Student: What surface does this nanobody cover on its target, a PIN domain-containing protein from Cyanophyceae?
Target: MLQKVIVDTSVLVASIDQSERHHTWVVQQLEQMEPPLLTCEAVISETWFLLGRVRGAREAFLPYLEQEQLQVVFSLESEIASVLALMKRYESVPASLADAELVRMAELYPRSSVFTLDSDFQIYRKYRDIPIPLIFPSV
Starting binder: QVQLVESGGALVQPGGSLRLSCAASGFTISGLMMRWYRQAPGKEREWVAGMLGVFGYASYEDSVKGRFTISRDDARNTVYLQMNSLKPEDTAVYYCNVFLKGGYWGQGTQVTVSS

A model of the two together, with the target as the first chain:
Amino acid sequence: MLQKVIVDTSVLVASIDQSERHHTWVVQQLEQMEPPLLTCEAVISETWFLLGRVRGAREAFLPYLEQEQLQVVFSLESEIASVLALMKRYESVPASLADAELVRMAELYPRSSVFTLDSDFQIYRKYRDIPIPLIFPSV
Amino acid sequence: QVQLVESGGALVQPGGSLRLSCAASGFTISGLMMRWYRQAPGKEREWVAGMLGVFGYASYEDSVKGRFTISRDDARNTVYLQMNSLKPEDTAVYYCNVFLKGGYWGQGTQVTVSS
């Protein structure tokens, strides 16, 4: 009965970089969640790149991976056809590879929500036409 | 083996102060989300305070903001909850928790605030 939480790059960056607009809200949401949070390698790669601009932030990210706070549960190779179809479908947004992988994860985990600061997730649909349940800040 | 051991609970008068400790073993607390919960008799366990990540970002439930302070000592692998201006409503068993797969809790420590 536990709802799975899928996290994107924006949330991970905001959890570490206190200068992010929604930092406080993200930290408060995380404190009330159940581990592990689910993600994909594309998100890890984006997060690592973006955290390079903030001193000490990459080192602060390592425990998320080392101590099972995040779980990488997605295989791009297994899902390549679906991911490519999603990237084509949302090319005008545009959807990144990470976005397409997260949308596919929302399809693979039907009792899940996507935890994101990216309003583009309000556009994306799972199963072509179903809104993705989001954990997203209200303005 | 992950273990959390709370201590420091006591009987204290309203307006008093108390410091709770949570000693961790089997893992290193730095970089993890450590949380304090409490459970009053007949009530559900409720979140009180948390400390996130290497930088130690603290957050608090509204009713304890300004009165409680979460902190940690990485060298002792211990998390603390400093509780000031205690009220009878703060009476509860206080539990320490770590955000790790598998769900790890301490045994709890009793705090009683009464005249």

Tutor: A patch of helices and loops, spanning roughly target residues 15 to 36 and 55 to 69. Numbering runs sequentially along each chain, without an antibody scheme. All structures and outcomes here are computed, not measured.

Student: After L100N in the binder's CDR3, how well does it bind?

Tutor: Probably less well than before. The leucine only grazes target P35 and Q67, yet with polar asparagine no reliable pose emerges. Such light contacts hardly explain the loss.

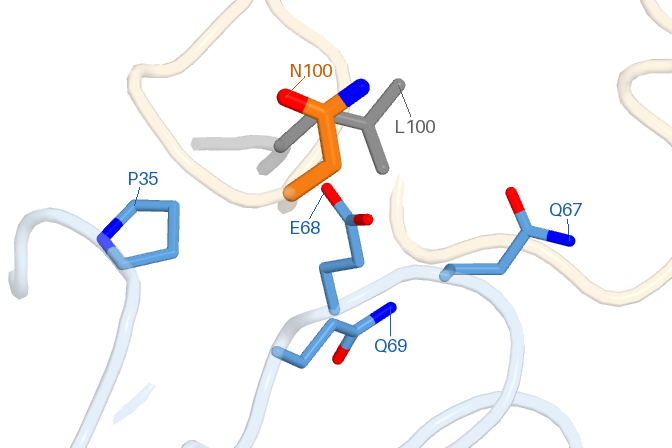
L100N near target P35 and Q67, with the old side chain gray, the new one orange and target residues blue. These views use one predicted model apiece and draw its polar contacts as dashes; only those that persist from model to model count as bonds in the text.

Student: Could V54I in CDR2 cost the binder some grip?

Tutor: Yes, the predicted grip loosens. Valine rests against target A60, while the isoleucine variant has no dependable pose. Perhaps the extra carbon fits poorly against that helix.

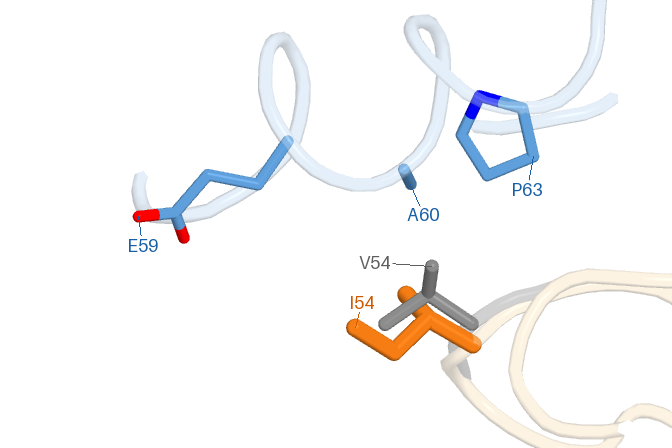
V54I beside target E59, A60 and P63.

Student: Is T28R/R35A/F55L beneficial, detrimental or neutral?

Tutor: Detrimental, by prediction, and the pose becomes uncertain. In CDR1, T28 has no steady contact, but R35 hydrogen-bonds to the backbone of target E31 and M33, which alanine's side chain cannot do. CDR2's F55 lies against target A60. No single mutation can be blamed.

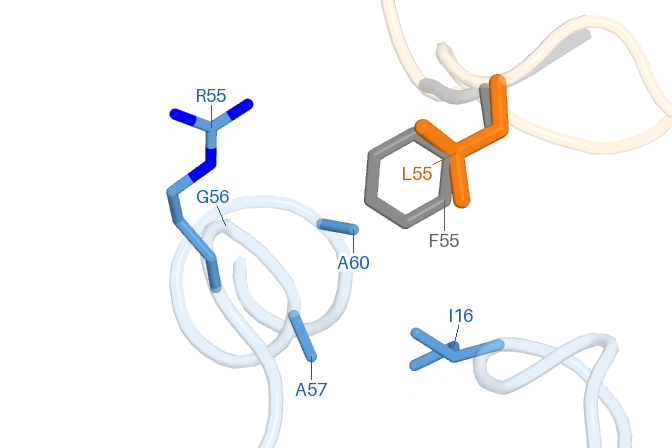
F55L, overlaid on the earlier pose, near target I16 and A60.

Student: Does L52G in CDR2 improve binding?

Tutor: No, it is a predicted regression, with no trustworthy pose. Leucine meets target V27. Glycine gives up that hydrophobic contact and may also make the loop floppier.

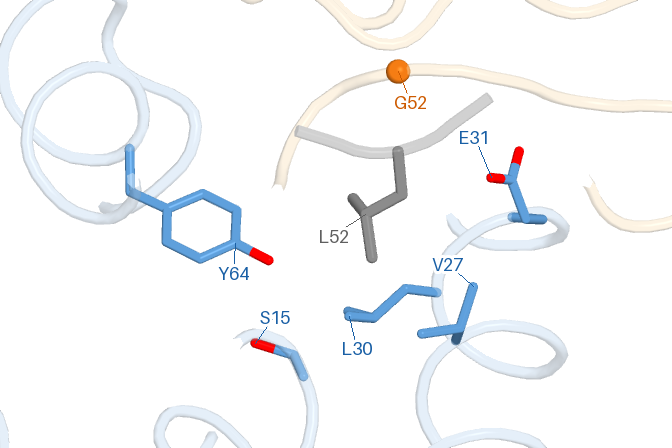
L52G near target V27, L30 and E31.

Student: Weaker or stronger: the binder with M33L in CDR1?

Tutor: Much stronger in the prediction, so this becomes the working design. Methionine lies against target L30 and E31. Leucine keeps E31, leaves L30 and makes a backbone hydrogen bond to target Q69, while binder M51 loses its backbone bond to E31. The shorter, branched side chain may let the loop settle differently.

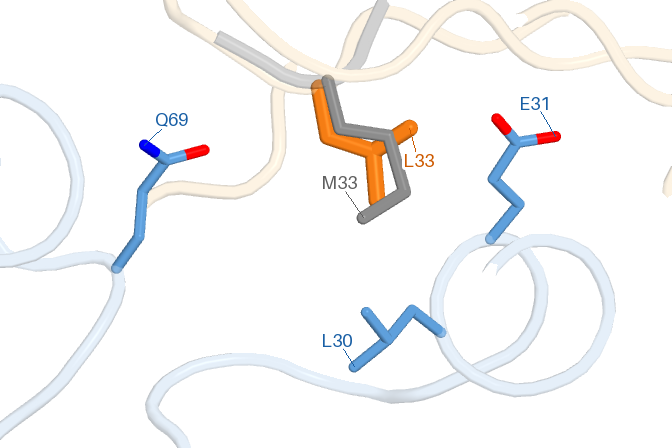
M33L among target L30, E31 and Q69.

Student: With F99W added in CDR3, how well does it bind?

Tutor: Probably far less well. Phenylalanine nestles among target M33, E34, P35, L37 and Q69, and with tryptophan the binder cannot be placed reliably. The larger ring may not fit in this setting.

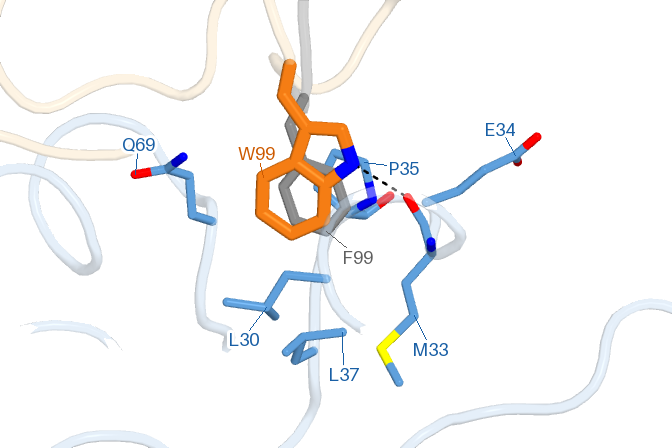
F99W near target M33, E34, P35, L37 and Q69.

Student: Could L100N cost some grip now that M33L is present?

Tutor: Yes, the modelled grip loosens sharply, without a settled pose. Leucine now leans on target Q67, and asparagine may be a poor substitute for that nonpolar surface.

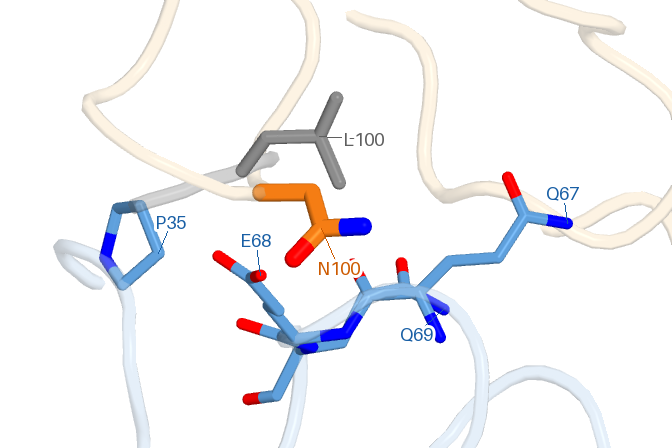
L100N, overlaid on the earlier pose, near target P35 and Q67.

Student: Which label suits L32Q/F99W/L100N: beneficial, detrimental or neutral?

Tutor: Strongly detrimental, as computed, with no convincing pose. L32 in CDR1 sits against target Q67 and Q69, so all the replaced residues touch the same stretch. F99W and L100N each hurt alone, leaving L32Q's share unclear in this round.

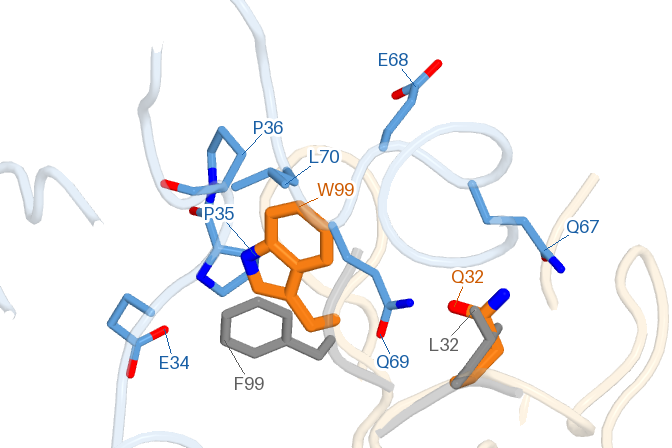
F99W and L32Q, overlaid on the earlier pose, near target P35, Q67 and Q69.

Student: Is L32Q/V54I/A58T an improvement?

Tutor: No, a predicted regression, though it has a pose. The new glutamine stays against target Q67 and hydrogen-bonds to Q69. In CDR2, I54 only brushes target E59 and A60, and T58 loses alanine's faint touch on target E31. Looser packing may outweigh the new bond.

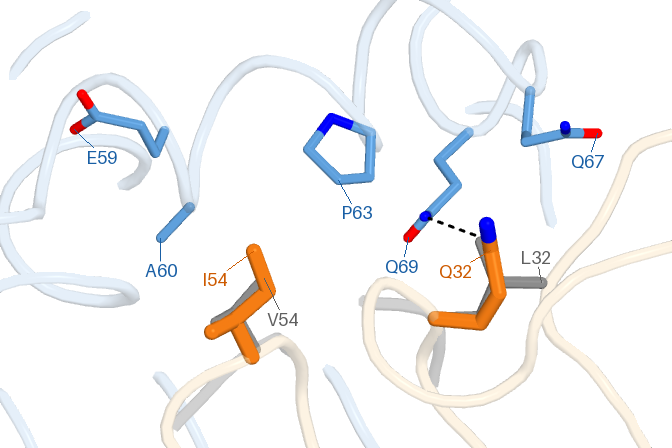
L32Q and V54I with target E59, A60, Q67 and Q69.

Student: Weaker or stronger with Y57D in CDR2?

Tutor: Much weaker, by prediction, and the pose is unresolved. Tyrosine hydrogen-bonds to the backbone of target I16 and lies across I16, Q18, H23 and V27. Short, charged aspartate is unlikely to cover that partly hydrophobic surface.

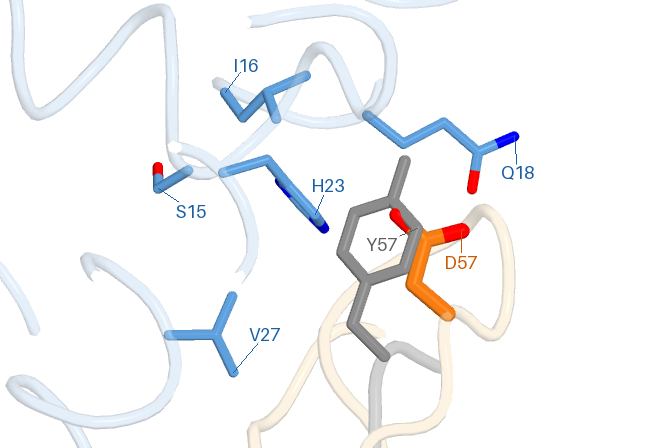
Y57D near target I16, Q18, H23 and V27.

Student: After L52I/F99L/L100V, how well does it bind?

Tutor: Probably far less well, with no credible pose. Binder L52 contacts target V27 and E31, bonding to E31 through its own backbone. F99 covers the loop around target P35, and L100 meets Q67. The replacements are all hydrophobic, so shape probably matters, though their effects cannot be separated.

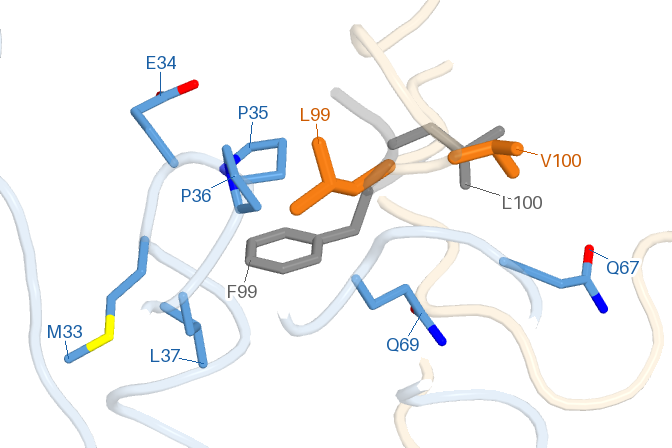
F99L and L100V, overlaid on the earlier pose, near target P35, L37 and Q67.

Student: Could L32Q alone cost some grip?

Tutor: Yes, the expected grip loosens greatly and the pose is in doubt. Leucine's packing against target Q67 and Q69 seems preferable to a polar amide. The contacts don't explain why glutamine fares less badly alongside V54I/A58T.

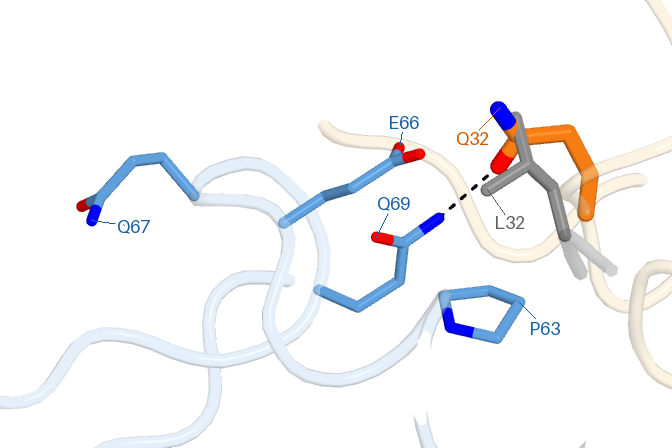
L32Q near target Q67 and Q69.

Student: Beneficial, detrimental or neutral: A58T/F99W/G103S?

Tutor: Highly beneficial in the prediction, and it becomes the working design, retaining M33L. Tryptophan keeps target P35 and Q69, trades M33, E34 and L37 for P36 and E68, and hydrogen-bonds to the backbone of Q67 and E68. T58 grazes target V27 and E31, and CDR3's S103 brushes E34, where glycine had no steady contact.

Elsewhere, binder R35 gains a salt bridge to target E34, and L33 gains packing against P35 and Q69. Binder L32 loses target Q69, and K101 loses P36. Since F99W alone hurts, its partners may help the ring sit differently, but the credit belongs to the combination.

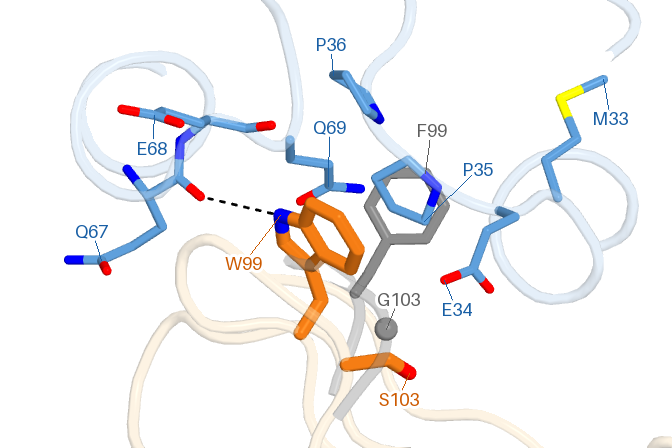
F99W and G103S near target E34, P35, P36, Q67, E68 and Q69.

Student: Does Y57S improve binding?

Tutor: No, it is a computed regression. Serine hydrogen-bonds to target H23 and still meets V27, but gives up I16 and Q18. Binder L33, L52 and W99 also lose packing against target Q69, V27 and E68, respectively. With aspartate faring poorly too, the large ring appears to steady the interface.

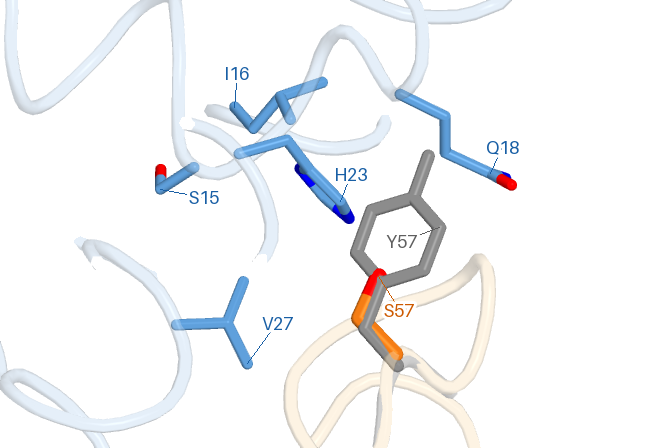
Y57S near target I16, Q18, H23 and V27.

Student: Weaker or stronger with L100V?

Tutor: Neither, as predicted, so the working design keeps leucine. Valine only skims target Q67, and binder L33 loses its packing against Q69. Given asparagine's results, nonpolar character may matter more here than length.

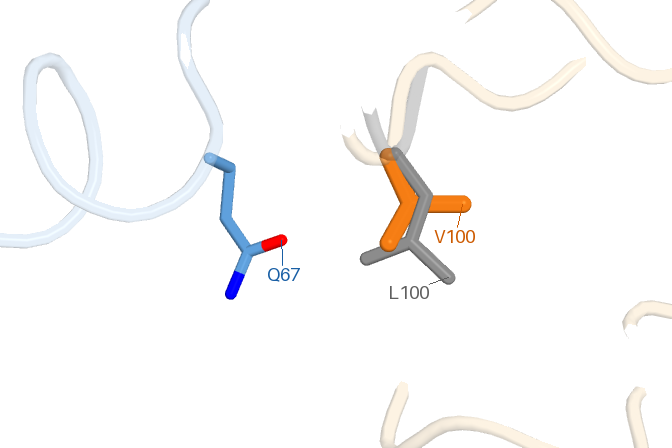
L100V beside target Q67.

Student: Which design is best overall, and what does this target want?

Tutor: M33L/A58T/F99W/G103S, which has a confident modelled interface and is predicted to bind far better than the start.
Final binder: QVQLVESGGALVQPGGSLRLSCAASGFTISGLLMRWYRQAPGKEREWVAGMLGVFGYTSYEDSVKGRFTISRDDARNTVYLQMNSLKPEDTAVYYCNVWLKGSYWGQGTQVTVSS

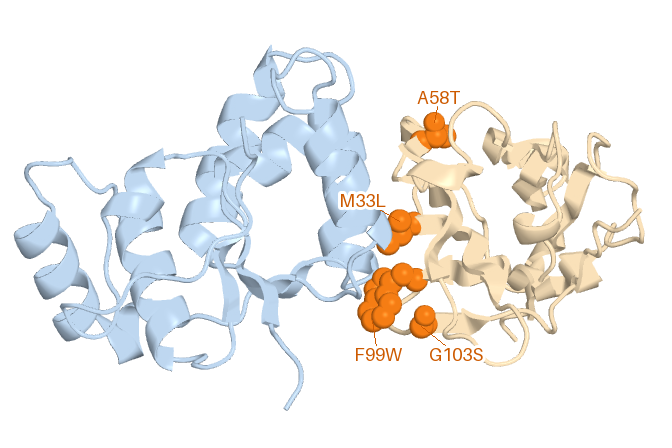
The whole final complex, with the target pale blue, the binder pale orange and the changed side chains as orange spheres.

Tutor: The predictions favor a large aromatic, binder Y57, over target I16, Q18, H23 and V27, with hydrophobic L52 against V27, L30 and E31, and V54 and F55 at A60. Around target E31 they favor leucine at binder position 33, with hydrogen bonds from R35, framework W47 and S59. R35 also pairs its positive charge with target E34.

Along target Q67 to Q69, they favor leucine at binder position 32, leucine or valine at 100, and tryptophan at 99, though only in company with T58 and S103. They disfavor glutamine at 32, asparagine at 100, glycine at 52, isoleucine at 54 and short polar residues at 57. In these models, a new hydrogen bond does not reliably make up for lost packing.